# Binding a nanobody to the MPN domain-containing protein from Pseudomonadota

## The target and its site

The target is an MPN domain-containing protein from Pseudomonadota; the sequence used may be one domain of it. The binder is a nanobody of 125 residues.

Target sequence: MFTEKEVRFIALAHKIVARRLITSDSMSSPALMHEYLFTKLAVLEHEVFLLILLDNQHRIIESVEISRGTIDQASVYPREVVKTALQYNAAVVMFAHNHPSGVAEPSRADHQITERLQAALGLVDIRVLDHFVVGGETIISFAERGYL

Starting nanobody: QVQLQESGGGLVQPGGSLRLSCAASGLTGSITFMGWFRQAPGKEREFVAMIFWRDGSTDYADSVKGRFTISRDNGKNTVYLQMDSLKPEDTAVYYCAALRVRPGDYLGLDFLRSWGQGTQVTVSS

A model of the two together, with the target as the first chain:
Amino acid sequence: MFTEKEVRFIALAHKIVARRLITSDSMSSPALMHEYLFTKLAVLEHEVFLLILLDNQHRIIESVEISRGTIDQASVYPREVVKTALQYNAAVVMFAHNHPSGVAEPSRADHQITERLQAALGLVDIRVLDHFVVGGETIISFAERGYL
Amino acid sequence: QVQLQESGGGLVQPGGSLRLSCAASGLTGSITFMGWFRQAPGKEREFVAMIFWRDGSTDYADSVKGRFTISRDNGKNTVYLQMDSLKPEDTAVYYCAALRVRPGDYLGLDFLRSWGQGTQVTVSS
Repeated sequence: MFTEKEVRFIALAHKIVARRLITSDSMSSPALMHEYLFTKLAVLEHEVFLLILLDNQHRIIESVEISRGTIDQASVYPREVVKTALQYNAAVVMFAHNHPSGVAEPSRADHQITERLQAALGLVDIRVLDHFVVGGETIISFAERGYL
Repeated sequence: QVQLQESGGGLVQPGGSLRLSCAASGLTGSITFMGWFRQAPGKEREFVAMIFWRDGSTDYADSVKGRFTISRDNGKNTVYLQMDSLKPEDTAVYYCAALRVRPGDYLGLDFLRSWGQGTQVTVSS
């Protein structure tokens, strides 16, 4: 677990990274995305599921918290994800969530919800680029693991 | 292991200036963030300034804005804190901190988050 001093340092770092990520339009910087997600999610004591909305040039439009608490089919609703993506006129999306346990390995439920959301968004021509899982000091990409 | 070495503290009169340095050693890769915290007697450690290594972006505590400047040496893992217009309220032990976000499946926060020994800054008339 992170100390109070570490949480403060990470929160300050997140302010800088978040500003740079939004203003720099950079999917050309995977490191900046990892820095953003780590600083946003790693220190949380509860699960959060993020929908990251991208335009045609893969620039971030917005990051929206879809769910808090246990992430599963009962708490993450495809209807709401599709609605949100359409409201922001997203061309592409990514997902991210954290495991407060500190274990970043995706669960079976994580795979199931990812497949379900990908199918739902596919019907409206919105592509899922990746799903990131943050656990402790580790971040795992579904795309890098071949899960997408 | 990563080690942080602060230096440059001392005794100075109000209105004076000091320049603190912090050198990081033992790294196997790039620092992502470096910054300064301080702790006055009987008080909790507070944030002073931070720099993002990738592009040089900075942030400061309100109490030091306009008086303190954080900078880095591009060719070294070294950060500086230029402190001008010093006040008795700036008296504290100043600590350097660093954070590295590793690429790939592992992000090594604790690997690089070590507090240095600190350097004493005393501002008195």

Residues are numbered sequentially along each chain, not by an antibody scheme. The site on the target is mainly helical. One helix offers a greasy strip of Phe9, Leu12, Ala13, Ile16 and Val17, flanked by charged residues such as Lys5, Glu6 and Arg20. A second helix brings Leu32, His34, Glu35 and Phe38. Met1 and Phe2 lie at one edge, with Glu137 and the strand Thr138 to Ile140 nearby.

Every structure and every effect on binding described here was inferred by computation; none was observed in an experiment. The starting nanobody had no reliable predicted placement on the target. Each variant was built on the running best, and its mutations were kept only if it ranked better.

## CDR3 and the centre of CDR2

The first variant combined three CDR3 mutations, Leu99→Ala, Leu109→Pro and Asp110→Thr. It ranked worse than the starting design, which remained the running best. Neither had a trustworthy pose, so no contacts can explain the drop.

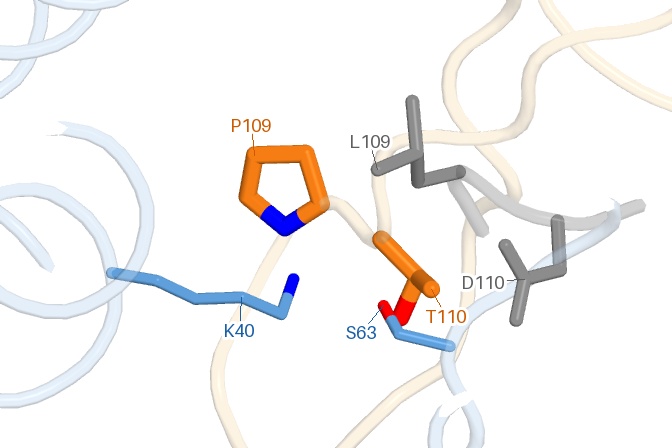
Close-up of Leu109→Pro and Asp110→Thr, with the old side chains gray, the new ones orange, and target residues Lys40 and Ser63 blue. Only one of the repeated predictions is pictured each time, with dashes for its possible hydrogen bonds; the discussion ignores those that don't recur across predictions.

The next variant paired Phe52→Tyr in CDR2 with Tyr106→Lys in CDR3. Its predicted affinity rose sharply, and it became the running best. A confident pose now appeared, with Tyr52 lying against the target's Ile16, Val17, Arg20, Leu32 and Glu35 and hydrogen bonding to Glu35. Lys106 only grazed Glu137 and Thr138. Tyrosine probably suits this spot because it joins an aromatic ring to a polar hydroxyl, although the two mutations were not separated.

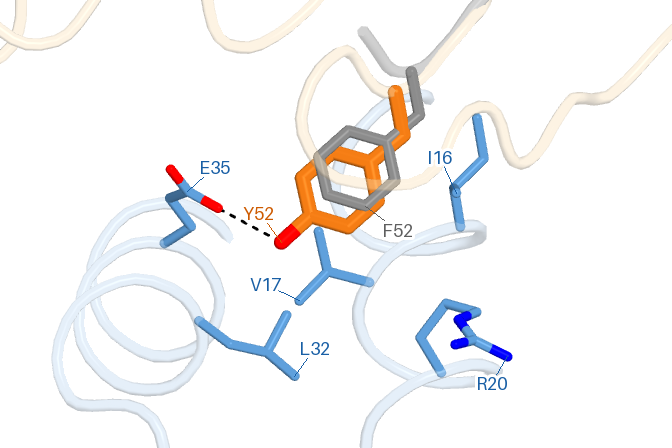
Close-up of Phe52→Tyr, with target residues Ile16, Val17, Arg20, Leu32 and Glu35.

Asp105→Tyr and Leu109→Asp, both in CDR3, came next. This variant ranked far worse and was dropped. Asp105 had sat close to the target's Glu144, a like charge, and Tyr105 made only slight contact there. Leu109 had pressed against Phe2, Glu6 and Glu137, whereas Asp109 held no steady contact. Val101 gained packing on Glu35 and Phe38, and Phe111 on Phe2, while Tyr52 lost Val17. A likely factor is the negative charge placed near two glutamates, but the mutations came together.

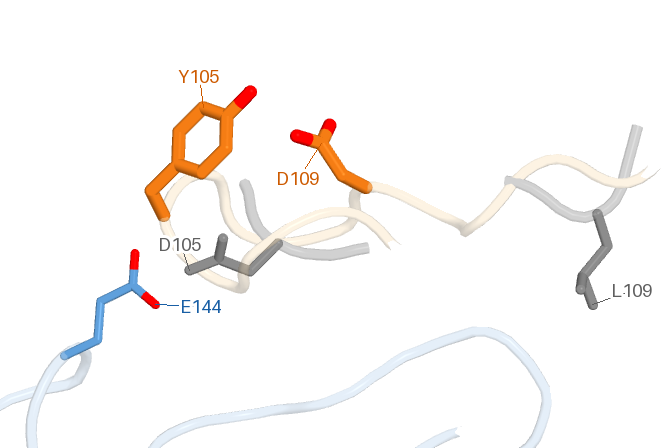
Close-up of Asp105→Tyr and Leu109→Asp, with target residue Glu144.

## CDR1 and the tip of CDR2

Phe33→Leu was tested alone in CDR1. Predicted affinity fell steeply, and the running best stood. Phe33 had been buried against the target's Phe9, Ala13, Ile16 and Val17; with leucine the confident pose disappeared. Leucine is also hydrophobic, so the loss probably reflects its smaller size and missing aromatic ring.

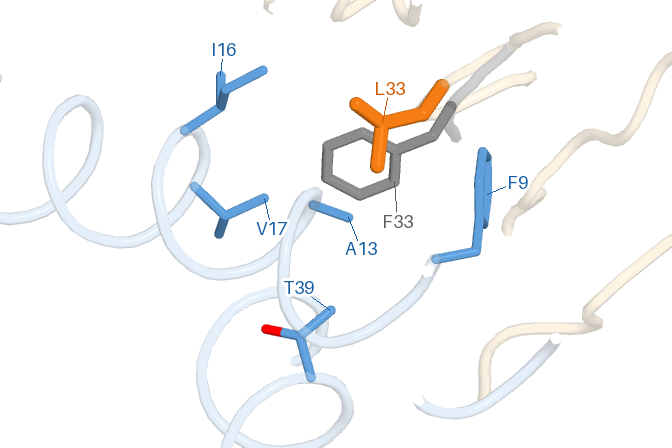
Close-up of Phe33→Leu, with target residues Phe9, Ala13, Ile16, Val17 and Thr39.

Another variant joined Arg54→Met in CDR2 to Arg102→Leu in CDR3. It ranked about level with the running best and was not adopted. Arg54 had packed on the target's Ala31 and formed a salt bridge with Glu35, while Met54 merely brushed Ala31. Arg102's slight contact with Glu137 also went, as did Tyr52's packing on Arg20. In return, Asp105 gained a backbone-to-backbone hydrogen bond with Ile139, which may have offset part of the lost charge pairing.

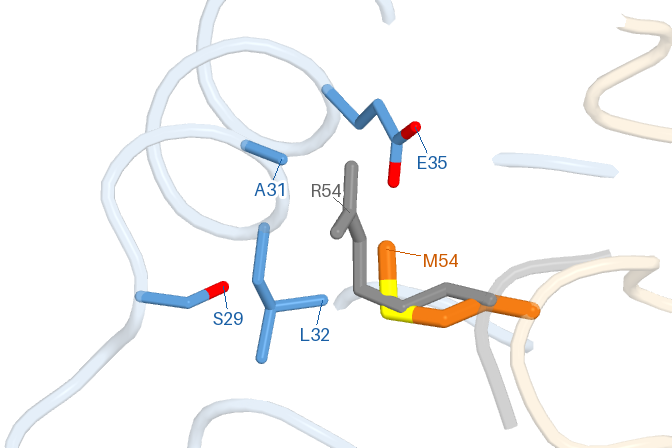
Close-up of Arg54→Met, with target residues Ser29, Ala31, Leu32 and Glu35.

Next came Trp53→Thr, a single mutation in CDR2. The variant ranked better and became the running best. Neither residue made steady contact with the target, so any benefit was indirect. Elsewhere, Val101 packed on Glu35, Leu107 on Phe2, and Asp105 formed the backbone hydrogen bond with Ile139, while Arg113 lost its salt bridge with Glu137. Threonine is smaller and more polar, which may suit a position without a greasy partner.

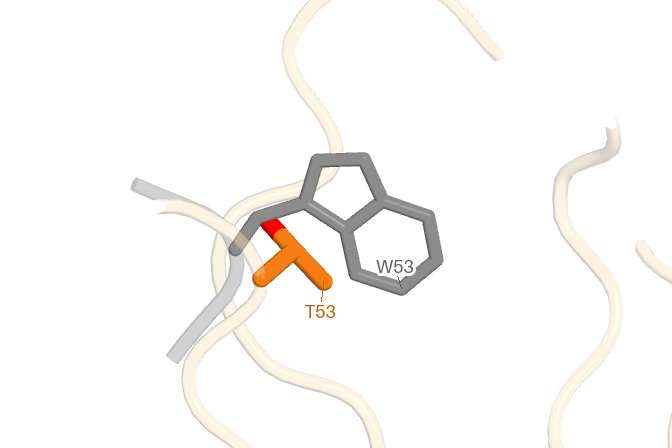
Close-up of Trp53→Thr, where no target residue is close enough to be drawn.

## The middle and far end of CDR3

Leu109→Pro and Leu112→Val were tried together. The variant ranked far worse and was set aside. Leu109 had touched the target's Phe2, Glu6 and Glu137, and Pro109 kept only Glu137. Leu112 had packed on Lys5, Glu6 and Phe9, with a hydrogen bond from its backbone to Lys5; Val112 had no steady contact. The pose shifted, costing Tyr52 its contact with Leu32 and Asp105 its hydrogen bond with Ile139. Reduced hydrophobic contact is a plausible cause, though neither mutation can be singled out.

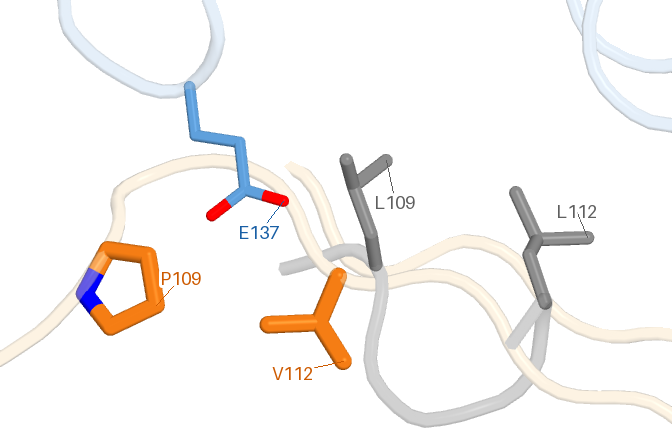
Close-up of Leu109→Pro and Leu112→Val, with target residue Glu137.

A variant with only Ala97→Ile followed. Predicted affinity dropped heavily, so alanine stayed. Both side chains packed on the target's Phe9, yet the whole pose moved. Phe37 lost Leu12, the backbone of Arg45 lost its hydrogen bond to Arg8, and Ser57 lost Arg20, while Leu109 gained contact with Phe38 and Glu137. Isoleucine's extra bulk may have forced the shift, but the local contact alone does not explain the result.

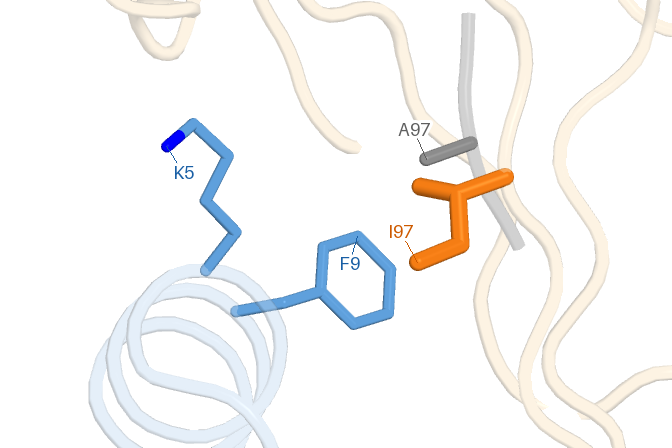
Close-up of Ala97→Ile, with target residues Lys5 and Phe9.

Leu107→Ser was also made alone. The variant ranked far worse, leaving the running best in place. Leu107 had packed on the target's Phe2, Phe38 and Glu137 and shared a backbone-to-backbone hydrogen bond with Glu137. Ser107 came only lightly near His34 and Ile139. The pose shifted, and Asp105 again lost its bond with Ile139. In this setting, a small polar side chain probably could not replace leucine's hydrophobic contact.

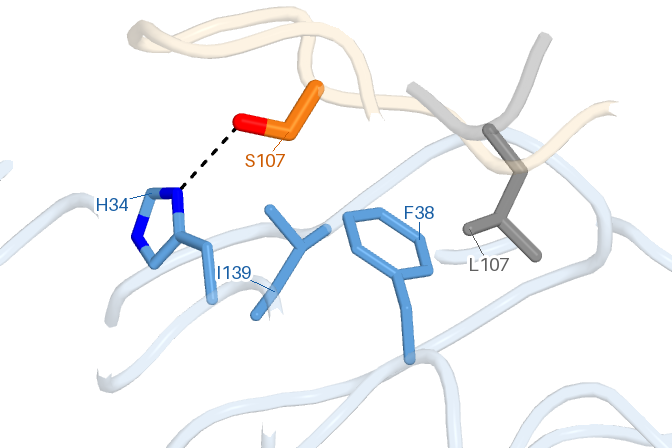
Close-up of Leu107→Ser, with target residues His34, Phe38 and Ile139.

## CDR2 and CDR3 changed together

Tyr52→Asp in CDR2 was combined with Leu99→Arg in CDR3. This variant ranked far worse and was rejected, with no dependable pose. Tyr52 had been packed among Ile16, Val17, Leu32 and Glu35 and hydrogen bonded to Glu35; Leu99 had rested on Phe9. Aspartate brings a negative charge towards Glu35 and lacks the ring, a likely handicap, but arginine at 99 may have contributed.

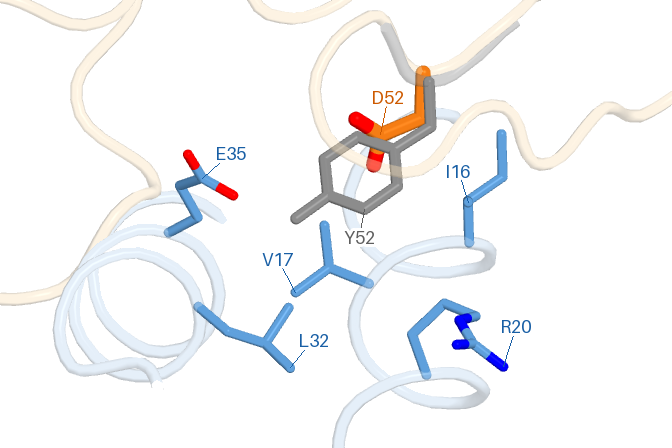
Close-up of Tyr52→Asp, with target residues Ile16, Val17, Arg20, Leu32 and Glu35.

Three CDR3 mutations, Pro103→Met, Leu107→Tyr and Leu109→Arg, made up the next variant. Predicted affinity fell far below the running best, which was retained, and the pose became unreliable. Pro103 had only skimmed Ala31 and His34, whereas Leu107 and Leu109 had both packed on Phe2 and Glu137. Putting larger, more polar groups at the two leucines may have disturbed that packing, but the three effects cannot be untangled.

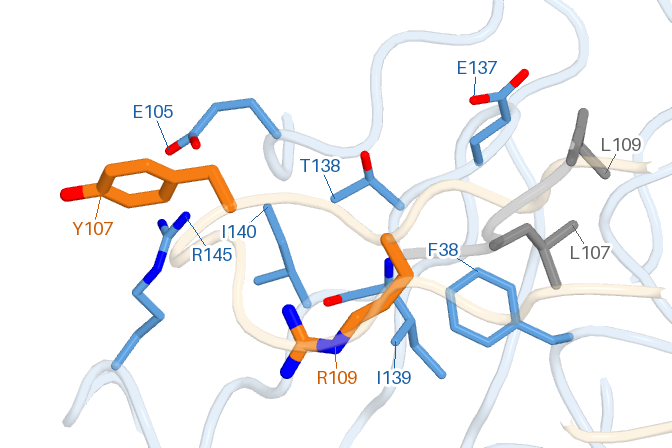
Close-up of Leu107→Tyr and Leu109→Arg, with target residues including Phe38, Glu137, Thr138 and Ile139.

Arg54→His and Phe111→Trp were then joined. The variant ranked far worse, lost its confident pose and was discarded. Arg54 had paired with the target's Glu35, and Phe111 had lightly touched Lys5. Histidine is usually less positively charged than arginine, but Arg54→Met had earlier come through level in a different background, so a weaker salt bridge is at most part of the answer.

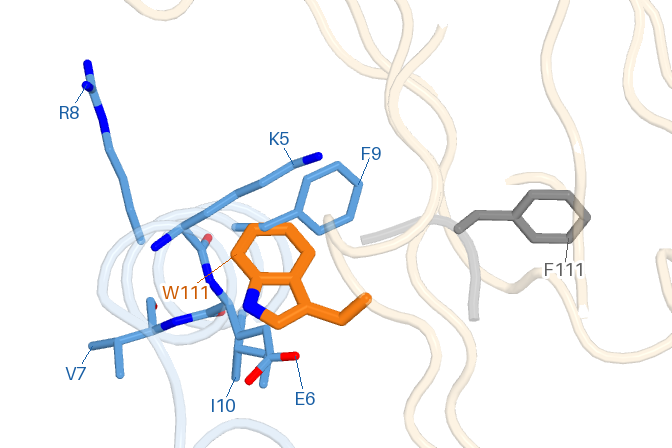
Close-up of Phe111→Trp, with target residues including Lys5, Glu6, Phe9 and Ile10.

A further variant carried Tyr52→Trp, Leu107→Trp and Leu112→Glu. It ranked far below the running best, which did not change, and had no reliable pose. The replaced residues had covered much of the interface, from Ile16 and Glu35 to Phe2 and Lys5. Tryptophan keeps an aromatic ring at 52 but is larger and lacks tyrosine's hydroxyl; that may matter, though the other two mutations blur the picture.

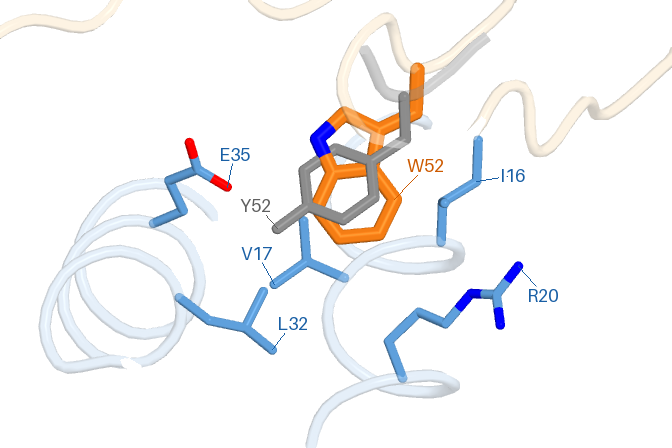
Close-up of Tyr52→Trp, with target residues Ile16, Val17, Arg20, Leu32 and Glu35.

Met50→Leu, Arg54→Val and Lys106→Trp were combined next. Predicted affinity fell far, the confident pose vanished, and none was kept. Met50 had filled a space beside Phe9, Leu12, Ala13 and Ile16, Arg54 had paired with Glu35, and Lys106 had packed on Glu137. Removing two positive charges near glutamates may have hurt, but the share owed to Met50 is unknown.

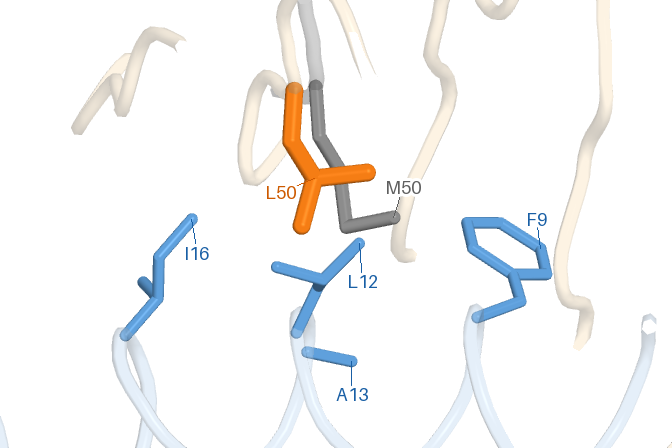
Close-up of Met50→Leu, with target residues Phe9, Leu12, Ala13 and Ile16.

## The CDR2 floor and the CDR3 loop

Val101→Leu changed one CDR3 residue. The variant ranked worse, and valine was retained. Val101 had packed on the target's Glu35, while Leu101 reached Phe38 instead. Tyr52 lost Leu32, Ser57 lost Arg20, and Asp105 lost its hydrogen bond with Ile139. The slightly larger side chain may have redirected the loop, at the expense of contacts elsewhere.

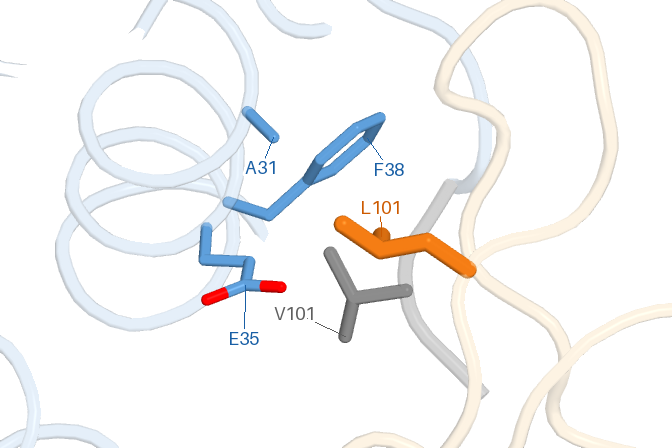
Close-up of Val101→Leu, with target residues Ala31, Glu35 and Phe38.

Tyr52→Lys and Ala97→Asp formed another pair. This variant ranked far worse, with no confident pose, and was not carried forward. Lysine could in principle attract Glu35, but it lacks the ring that had packed on Ile16, Val17 and Leu32. Aspartate, for its part, put a charge where Ala97 had met Phe9. Either could have done the damage.

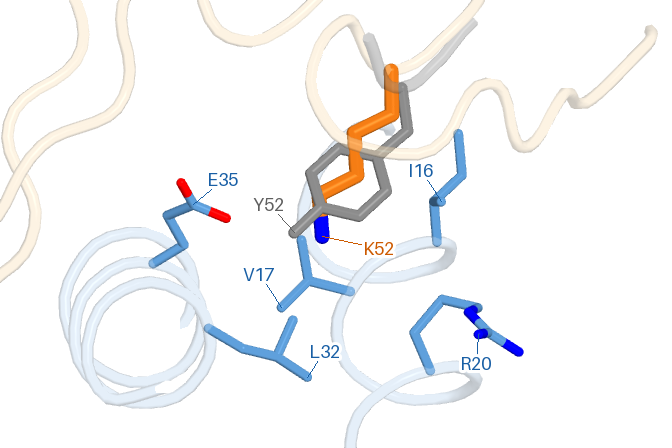
Close-up of Tyr52→Lys, with target residues Ile16, Val17, Arg20, Leu32 and Glu35.

Met50→Trp was tested by itself in CDR2. The variant ranked far worse, and methionine stayed. Met50 had packed on the target's Phe9, Leu12, Ala13 and Ile16; with tryptophan the confident pose was lost. The larger, rigid ring system probably did not fit the space that flexible methionine had filled.

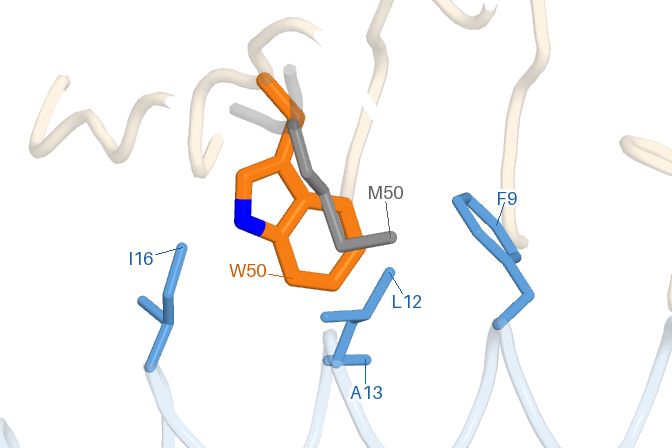
Close-up of Met50→Trp, with target residues Phe9, Leu12, Ala13 and Ile16.

Ala97→Ile, Pro103→Leu and Leu107→Ser were brought together in CDR3. This variant ranked far better and replaced the running best. Ile97 still packed on Phe9, Leu103 had no steady contact, and Ser107 just reached Glu144. The pose shifted: Phe33 gained Ile16 and Phe37 gained Lys5, while Tyr52 lost Leu32 and Glu44 came near Glu4, a like charge. Ala97→Ile and Leu107→Ser had each ranked far worse alone, so the gain belongs to the combination. Pro103→Leu was never isolated, and the contacts do not fully explain the reversal.

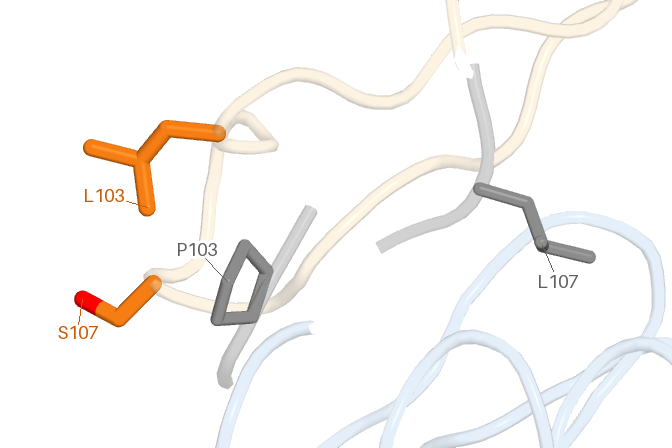
Close-up of Pro103→Leu and Leu107→Ser, where no target residue is close enough to be drawn.

That last variant was the overall best, ranking far above the starting design and with a confident predicted interface.

Final nanobody: QVQLQESGGGLVQPGGSLRLSCAASGLTGSITFMGWFRQAPGKEREFVAMIYTRDGSTDYADSVKGRFTISRDNGKNTVYLQMDSLKPEDTAVYYCIALRVRLGDKSGLDFLRSWGQGTQVTVSS

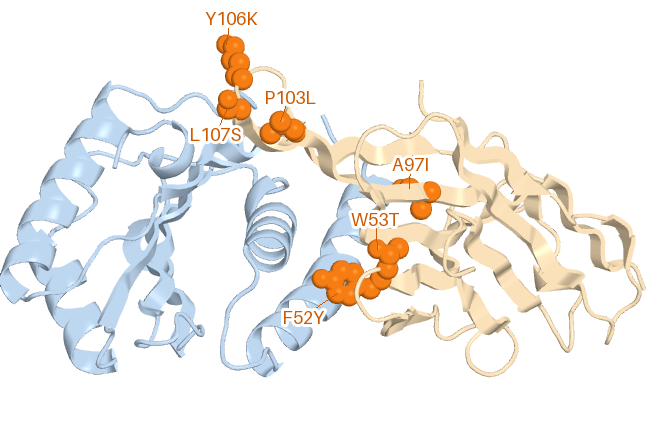
The whole final complex, with the target pale blue, the nanobody pale orange, and the side chains that differ from the start shown as orange spheres.

## What this target wants from a binder

The predictions favor a hydrophobic core over the target's first helix. Phe33 and Met50 supply it, both packing on Phe9, Ala13 and Ile16. Leucine at 33 and tryptophan at 50 each failed alone in the ranking, so shape seems to matter as well as greasiness.

Position 52 favors tyrosine, which packs beside Ile16 and Val17 and hydrogen bonds to Glu35. Aspartate, lysine and tryptophan all ranked far worse there, though always in company. Arg54 adds a salt bridge with Glu35; it looks useful but not proven essential, since one variant without it held level. At 53, which touches nothing steadily, threonine was favored over tryptophan.

In CDR3, leucine remains the safer choice at 109 and 112, and valine at 101. Positions 97, 103 and 107 should be treated as a set, because isoleucine at 97 and serine at 107 helped only in combination. In the final model, Phe111 packs on His34, Glu35, Phe38 and Ile139, and Arg113 forms salt bridges with Glu6 and Glu137.

The predictions advise against placing acids near the target's glutamates, against bulky replacements in the packed core, and against judging a CDR3 mutation only by the contact it makes itself.